# Shaping a nanobody against a putative conjugative transposon protein

A helical surface that mixes aromatic and aliphatic side chains with lysines, glutamates and amides poses a double problem: a binder has to cover the nonpolar groups without stranding the polar ones away from water. The target here, a putative conjugative transposon protein from the Terrabacteria group (possibly a single domain of it), presented such a surface. All structures and effects on binding are a prediction model's presumably sensible estimates, and none was measured.

Target sequence: MRRYLFDEHTIIANKTLAKEIGLNEALILQQINYWIEINKKTGKNFYEGRYWAYNSIRSWRENDFDYMSLDTVKRTFVKLEKQGYLISGNFNKDPRDKTKWYTIDEEKLFELYEKI

Starting nanobody: QVQLQESGGGLVQPGGSLRLSCAASGLISSIVAMGWFRQAPGKEREFVAMILSRNGRTDYADSVKGRFTISRDNGKNTVYLQMDSLKPEDTAVYYCAAIINTGSIGGFVRLENSWGQGTQVTVSS

Backbone model:
């Protein structure tokens, strides 16, 4: 079966954001925003006044970022956290489970857009 | 605009089953997910189940996991909620919902709910 360049699911990046914070960073942040906005509509994952997205790094890679290596996904999450665009938390029932929960610091992102 | 048409509600005994259906029409390409919410008398509307349009991933409220199953008709923009092992606590008006992409502002996706008219499900002896 023949496939053409646009026959499959395409990945769309915000060009302004990608220029400012990096392409992989923009893609990951956009996908987390997508899940956060869905959770806002369903009421799921609400803690400490915020809506969160929860997955292991492996699950993020397998389900959302299979076009990146596992190491690239891990490094990108760490970078976004260090830059302050992602906020991490732990709301796991088992205290031995160290899998991170993520949300977006929307104010920091708005401040970025104001200076551009 | 998205229009939602529900059917399948009714009266059933505890332990029984019902199947709800919801057909979507209009601006189908804007639908991100379809699902079901419910509202019991004197309570707020609560999430029950959803299915993503793109990849068919499902999610459920804890109170219905293992008893309810959401599914979709291939290519018809119709979703179903199979409700098994019904309890009196499941009595509510069930609303079909579509989560609609209304565009983006400042790099953030904007989503809104579109609602059906609701169908009554009553579980009683």
């Amino acid at each position: 079966m023949r496939r053409y360049l646009f026959d499959e699911h395409t990945i769309i990046a915000n060009k302004t954001l990608a220029k400012e914070i990096g392409l992989n960073e923009a893609l990951i942040l956009q996908q987390i925003n997508y899940w956060i906005e869905i959770n806002k509509k369903t009421g799921k994952n609400f803690y400490e006044g915020r809506y969160w997205a929860y997955n292991s790094i492996r699950s993020w890679r397998e389900n959302d970022f299979d076009y990146m290596s596992l190491d690239t996904v891990k490094r990108t999450f760490v970078k976004l956290e260090k830059q302050g665009y992602l906020i991490s938390g732990n709301f796991n029932k088992d205290p031995r489970d160290k899998t991170k929960w993520y949300t977006i610091d929307e104010e920091k992102l708005f401040e970025l857009y104001e200076k551009i | 605009q998205v229009q939602l048409q529900e059917s399948g509600g009714g009266l059933v005994q505890p332990g029984g089953s019902l199947r709800l259906s919801c057909a979507a029409s209009g601006l189908i390409s804007s639908i991100v997910a379809m699902g079901w919410f419910r509202q019991a008398p004197g309570k707020e509307r609560e999430f029950v189940a959803m299915i993503l349009s793109r990849n068919g991933r499902t999610d459920y409220a804890d109170s219905v996991k293992g008893r309810f199953t959401i599914s979709r008709d291939n290519g018809k923009n119709t979703v179903y909620l199979q409700m098994d092992s019904l309890k009196p606590e499941d009595t509510a008006v069930y609303y079909c919902a579509a989560i609609i992409n209304t565009g983006s502002i400042g790099g953030f996706v904007r989503l809104e709910n579109s609602w059906g008219q609701g169908t009554q499900v009553t579980v009683s002896s």

Residues are numbered sequentially along each chain, not by an antibody scheme. In the starting model, all three of the binder's complementarity-determining regions (CDRs) and part of its framework gathered around the target's mostly helical stretch from Asn33 to Lys44. A script chose the substitutions, building each candidate on the current lead, which at first was the starting nanobody.

## The CDR loops around target Asn33 and Tyr34

The first candidate carried F108A, removing a CDR3 ring that lay against target Asn33 and Leu109. The predicted effect was negative. Alanine held no lasting contact, binder Val109 lost its backbone hydrogen bond to target Asn33, and binder Asn113 parted from target Lys41. The ring probably helped to seat the neighbouring stretch of loop.

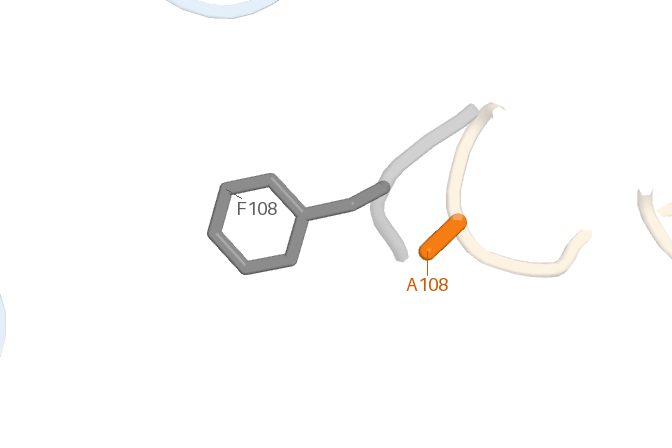
F108A is shown with the old binder laid onto the new pose, the old side chain gray and the new one orange; target residues, blue in these close-ups, are too distant to appear here. The close-ups each come from a single predicted structure, whose polar contacts are dashed; a bond that most other predictions lack is treated as absent in the text.

V32W, R54S, R57M and F108Y came together. Binder Val32 had touched target Tyr34 and Ile38, the two arginines had met target His9 and Trp35 respectively, and the phenylalanine had rested on target Asn33 and Leu109. The calculation strongly disfavored the set and yielded no reliable binding arrangement. Crowding by tryptophan was one possible cause among several.

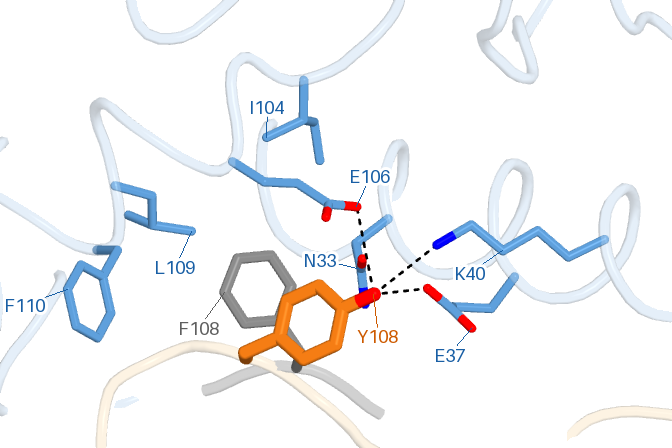
The binder's F108Y substitution is shown near target Asn33, Glu37, Leu109 and Phe110.

The next candidate combined S53R, N101L, S104F and V109P. Of the replaced residues, only Val109 had steadily engaged the target, touching its Tyr34 and Glu37 and forming a backbone hydrogen bond to its Asn33. The combination was predicted to be severely damaging, and the binder could not be placed with confidence. Proline lacks an amide hydrogen and may have broken that bond, although its effect was not isolated.

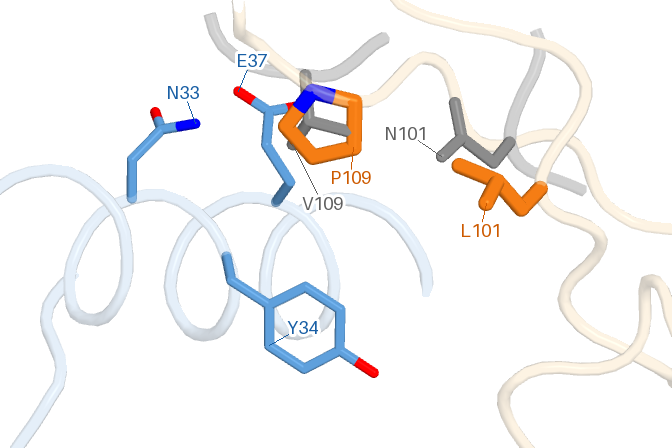
V109P and N101L appear with target Asn33, Tyr34 and Glu37.

S30T added a methyl group to a CDR1 serine with no regular partner on the target. It was predicted to be tolerated, without clear gain, and was not kept. Threonine likewise stayed clear of the target, as expected for a conservative change outside the interface.

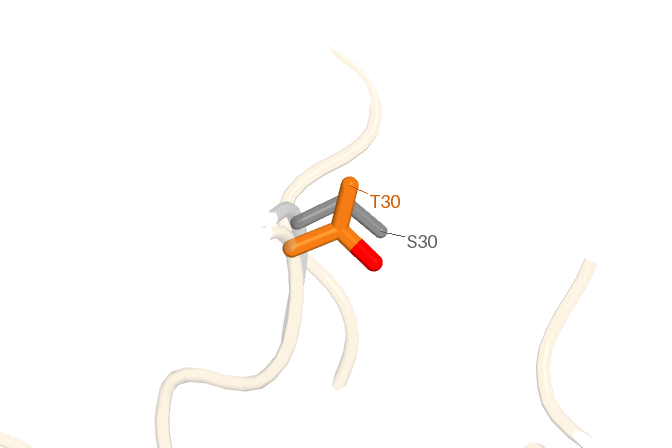
S30T is shown with no target residue near enough to draw.

R54K, F108L, L111I and N113G altered the binder's contacts with target His9, Asn33 and Leu109, together with those farther along the helix. There binder Leu111 had covered target Glu37, Ile38 and Lys41, with a backbone hydrogen bond to the lysine, which binder Asn113 also touched. The predicted effect was strongly negative, leaving no dependable model of the complex. Several swaps preserved charge or hydrophobicity, so altered shape or glycine's flexibility may have mattered.

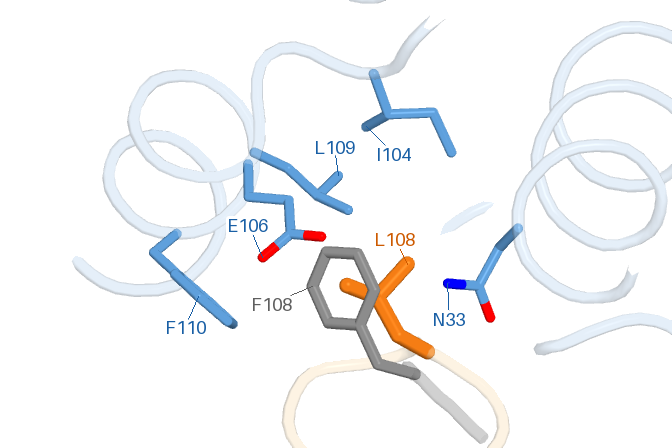
F108L is drawn beside target Asn33, Ile104, Leu109 and Phe110.

## The flank at target Lys41 and Lys44

Another candidate joined V32L, R54F and F108I, at positions facing target Tyr34, His9 and Asn33 respectively, to D59R. Binder Asp59, in CDR2, had formed a salt bridge with target Lys44. This candidate was heavily disfavored by the calculation, and its placement was uncertain. Arginine beside lysine could have introduced repulsion, but the other changes remained equally open to suspicion.

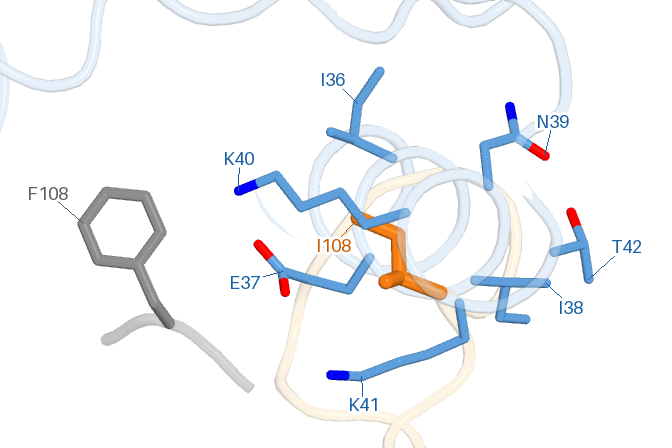
F108I is shown with the variant laid onto the earlier design's pose, alongside target residues Ile36 to Thr42.

D59Y alone exchanged the same partner of target Lys44 for a neutral aromatic residue. It was predicted to be highly damaging, and no convincing complex emerged. As with arginine, the position had lost its negative charge and gained bulk, suggesting that a compact carboxylate suited the lysine.

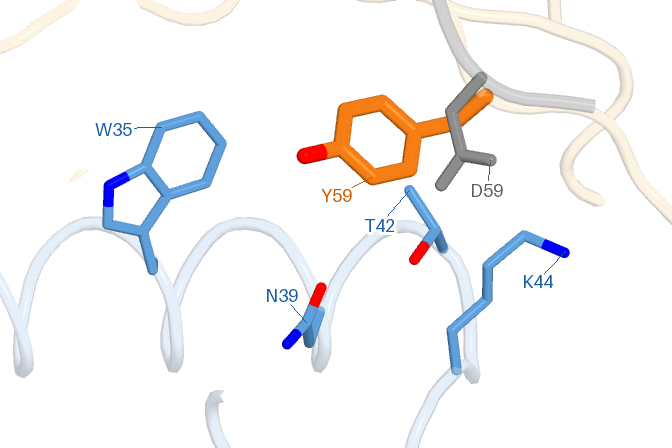
D59Y appears among target Trp35, Asn39, Thr42 and Lys44.

N113Y enlarged the CDR3 asparagine that leaned on target Lys41. The predicted effect was sharply negative, with the binder's position unresolved. Tyrosine can lie along a lysine's methylene chain, but here it apparently could not stand in for the small polar amide.

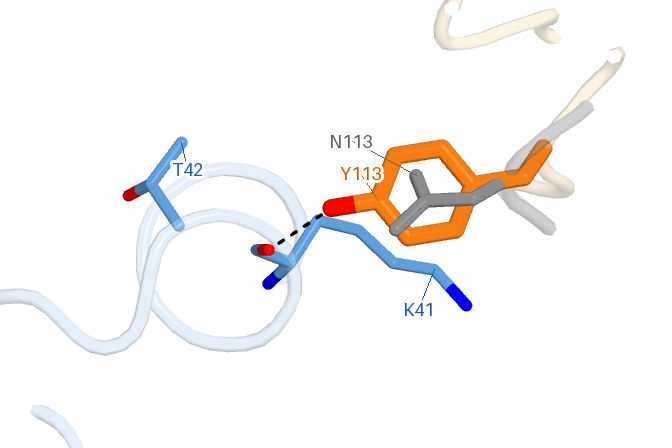
The binder's N113Y substitution is shown with target Lys41 and Thr42.

## The course of CDR3 along the target helix

N101P replaced a CDR3 asparagine that had no persistent target contact. The calculation strongly favored it, and this candidate became the current lead. Proline did not engage the target either, but contacts farther along the loop shifted. Binder Phe108 gained target Leu29 and Gln30, and binder Leu111 gained a backbone hydrogen bond to target Glu37, while packing was lost between binder Val109 and target Glu37 and between binder Leu111 and target Lys41. Because proline restricts backbone rotation, it plausibly biased the loop toward a shape that seated the phenyl ring more fully.

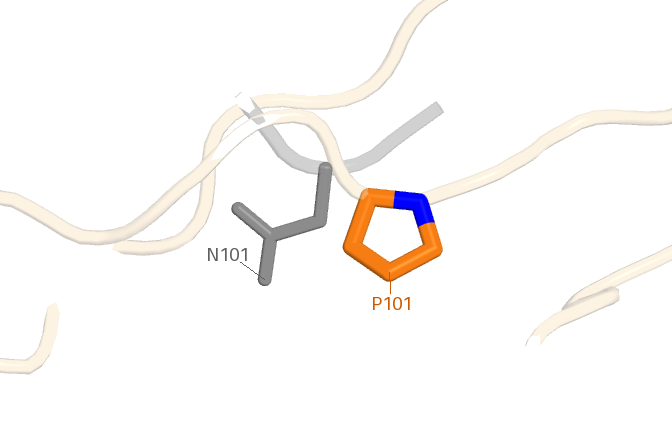
N101P is shown without target residues, none being close enough to draw.

In the new lead, binder Asn113 both touched target Lys41 and hydrogen-bonded to its backbone. N113A, which trimmed this side chain to a methyl group, was predicted to be very damaging and gave no trustworthy pose. With both a smaller and a larger replacement disfavored, the amide's particular hydrogen-bonding geometry seemed a likelier explanation than size alone.

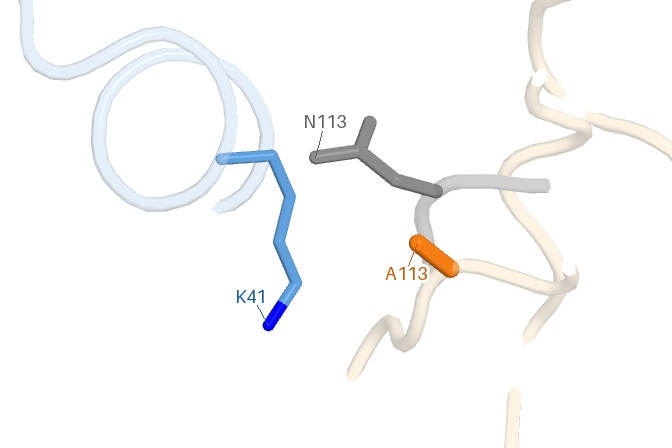
N113A is drawn next to target Lys41.

V32N, G106H, L111I and N113D followed. Binder Val32 had lain against target Tyr34 and Ile38, and the backbone of binder Gly106 had hydrogen-bonded to target Asn14; the leucine and asparagine between them held target Glu37, Ile38 and Lys41. The predicted effect was large and negative. With no reliable structure to inspect, a polar residue on the nonpolar patch and the loss of the amide at position 113 were only possible explanations.

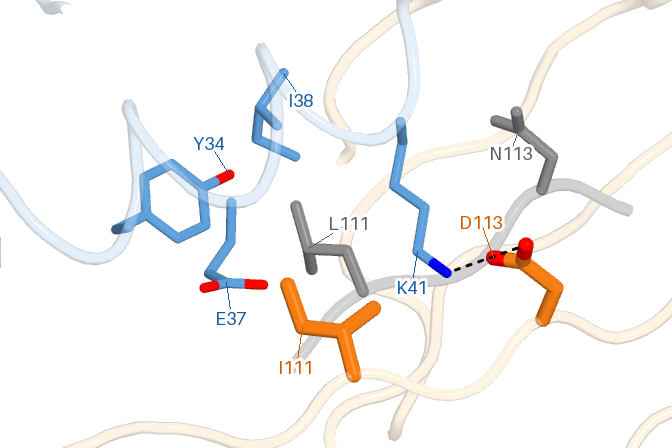
L111I and N113D appear with target Tyr34, Glu37, Ile38 and Lys41.

F108H changed the binder ring that now nestled among target Leu17, Leu29, Gln30 and Asn33. The calculation disfavored it by a wide margin and did not settle on a binding mode. Histidine is aromatic but smaller and more polar than phenylalanine, and it probably suited this leucine-lined site poorly. Together with the alanine result, this pointed to a need for substantial nonpolar surface.

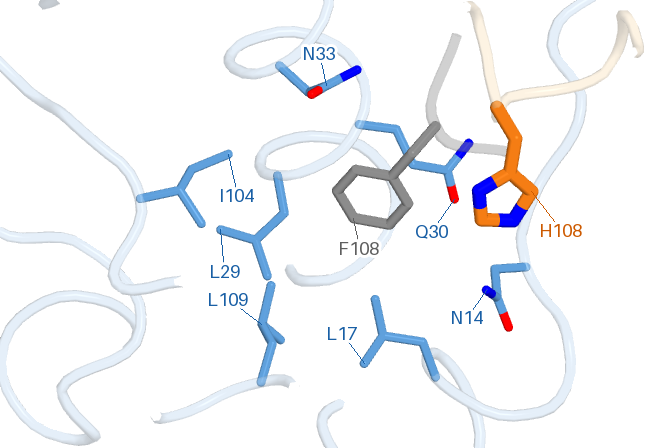
F108H is shown with the variant laid onto the earlier design's pose, among target Leu17, Leu29, Gln30 and Asn33.

M50H, I99Q, F108T and R110L replaced that ring again, along with binder Met50 on target Ile38, binder Ile99 on target Lys41, and an arginine that only grazed target Asn33 and Glu37. Severe damage was predicted, and the complex was poorly defined. Making several hydrophobic contact residues polar was a plausible cause, though their shares could not be separated.

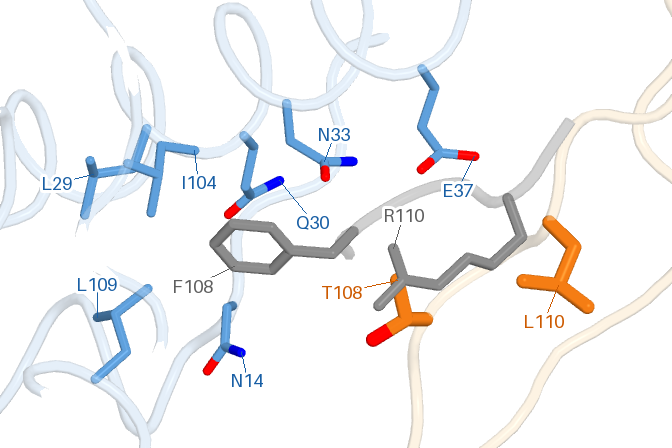
F108T and R110L are shown with the variant laid onto the earlier design's pose, near target Leu29, Gln30, Asn33 and Glu37.

## CDR3 from target Asn14 across to Lys41

S30T, N55D, T102I and G106L were introduced together. Among the original residues only Gly106 had a steady contact, its backbone hydrogen bond to target Asn14. The set was predicted to be advantageous, and all four substitutions passed into the current lead. In place of that bond, binder Leu106 lay against target Asn14, Thr16, Tyr113 and Ile116, while the other new residues stayed off the target. Binder Ile105 also gained contact with target Tyr113, and binder Arg57 regained target Trp35. The added nonpolar coverage made leucine the likeliest contributor, but it was not tested alone.

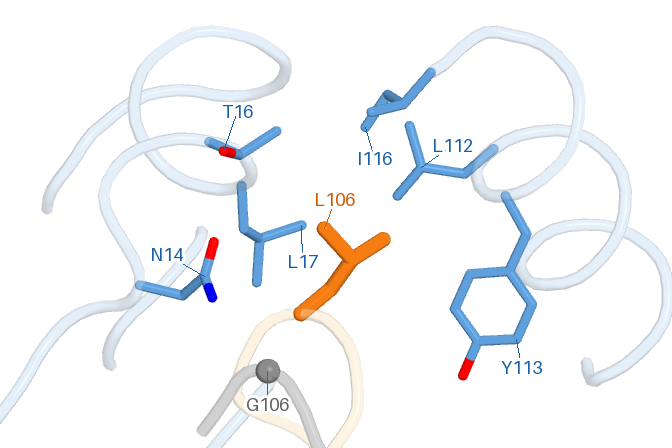
G106L is drawn with target Asn14, Thr16, Tyr113 and Ile116.

The next candidate carried R57Q, L106F, L111A and E112A. Besides the new leucine, these replaced binder Arg57 on target Trp35, binder Leu111 on target Glu37 and Ile38, and binder Glu112, which formed a salt bridge with target Lys41. The predicted effect was strongly negative. Binder Phe106 reached target Leu17 and Leu112, and salt bridges appeared from binder Arg54 and Arg110 to target Asp64 and Glu106, respectively. However, binder Gln57 and Ala112 only brushed their partners, binder Ala111 retained backbone hydrogen bonding but lost target Ile38, and binder Val109 left target Tyr34. Losses along the central helix seemingly outweighed the peripheral gains.

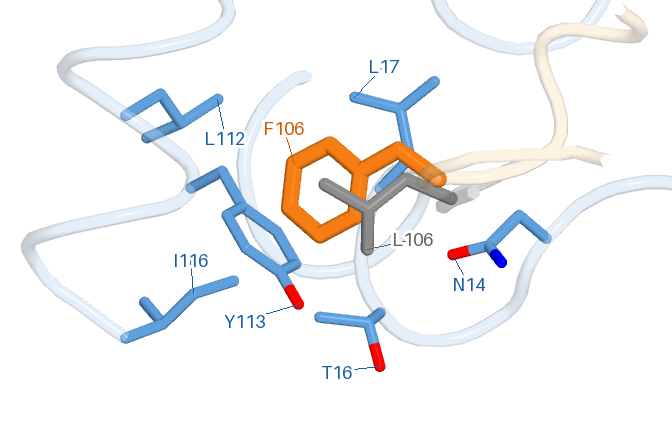
The binder's L106F substitution appears with target Thr16, Leu17, Leu112, Tyr113 and Ile116.

R54K, I99T, F108S and L111I changed the residues facing, respectively, the target's His9, its Lys41, the hollow around its Leu29, and its Glu37 and Ile38. They were strongly disfavored by the calculation, which offered no credible placement. Loss of the phenyl ring fitted earlier results, although L111I had also appeared only in disfavored combinations.

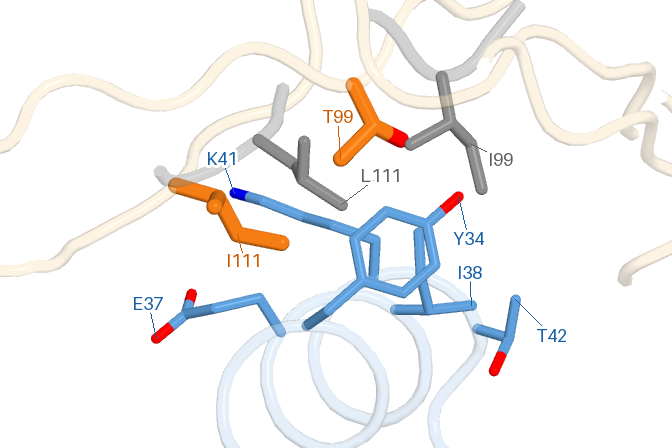
L111I and I99T are shown beside target Tyr34, Glu37, Ile38, Lys41 and Thr42.

P101L, I102T, R110P and N113L all fell within CDR3. Binder Pro101 and Ile102 had no steady contacts, the arginine skimmed target Glu37, and the asparagine hydrogen-bonded to the backbone of target Lys41. The candidate was predicted to be highly damaging, with no well-defined complex. Removing one proline and adding another may have reshaped the loop, and leucine's side chain could not supply the hydrogen bond.

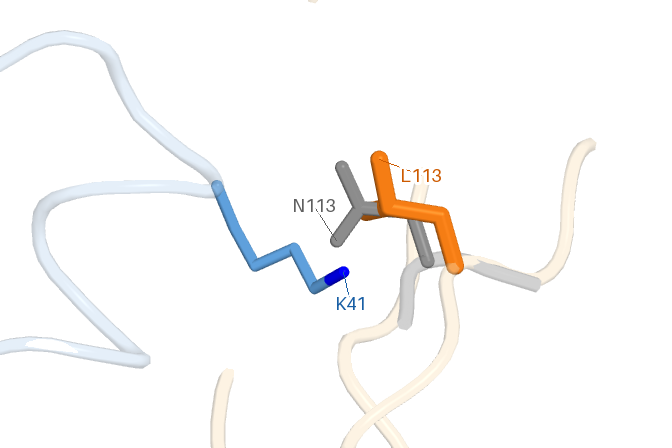
N113L is drawn alongside target Lys41.

I100V and S104Y, at positions without steady contacts, were combined with L106G and V109P. The leucine had covered the patch around target Tyr113, while the valine had touched target Tyr34 and hydrogen-bonded through its backbone to target Asn33. A large negative effect was predicted. Binder Gly106 scarcely reached target Asn14, binder Pro109 disengaged, binder Ile105 lost target Tyr113, and binder Phe108 lost target Leu17 and Leu29. Binder Leu111 regained packing with target Lys41, and binder Arg57 and Asp62 formed salt bridges with target Asp64 and Lys93, respectively, but these apparently did not offset the loosening of CDR3.

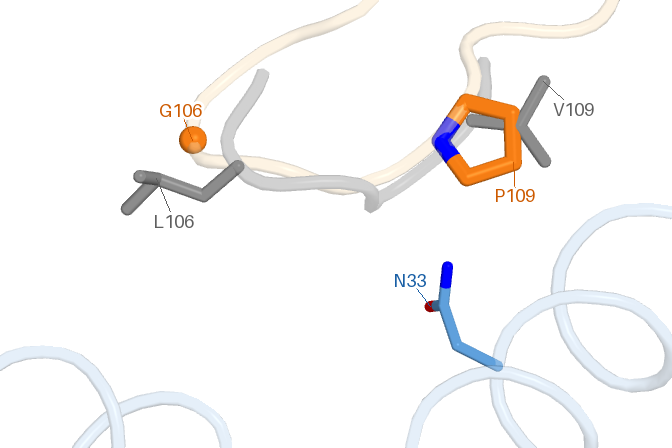
L106G and V109P are shown near target Asn33, with the old binder laid onto the new pose.

## The whole interface and its predicted preferences

The best design overall carried N101P together with S30T, N55D, T102I and G106L. The calculation strongly favored it over the starting nanobody, and its interface was predicted with confidence.

Final sequence: QVQLQESGGGLVQPGGSLRLSCAASGLISTIVAMGWFRQAPGKEREFVAMILSRDGRTDYADSVKGRFTISRDNGKNTVYLQMDSLKPEDTAVYYCAAIIPIGSILGFVRLENSWGQGTQVTVSS

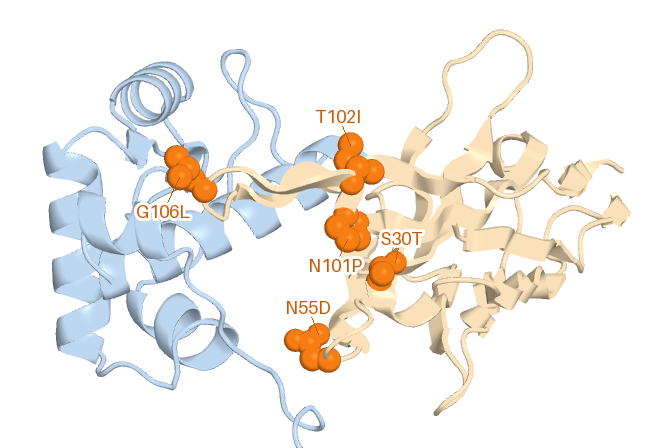
The whole final complex is shown with the target pale blue, the binder pale orange and the side chains that differ from the start as orange spheres.

The predictions favored a CDR3 with proline at position 101, probably as a conformational restraint, followed by a run of hydrophobic contacts. Binder Phe108 supplied a large nonpolar ring among target Leu17, Leu29, Gln30, Asn33 and Leu109. Binder Val109 and Leu111 combined aliphatic packing on target Tyr34 and Ile38 with backbone hydrogen bonds to target Asn33 and Glu37, and binder Ile105 and Leu106 extended the coverage to target Tyr113. Outside CDR3, binder Val32, Met50 and Leu52 covered the target's Tyr34, Trp35 and Ile38 patch, while framework Phe37 and Phe47 met target Thr42. Of these hydrophobic contacts, only Phe108 was tested singly.

At the target's lysines, the predictions favored specific polar partners: a carboxylate at binder position 59 for Lys44, and an asparagine at binder position 113 for the backbone of Lys41. The salt bridge from binder Glu112 to that same lysine had less direct support. They disfavored shrinking Phe108 or making it polar, replacing Asp59 or Asn113, and combinations that altered Leu111 or put proline at binder position 109 or 110. New salt bridges at the rim were not predicted to compensate for lost contacts along the central helix.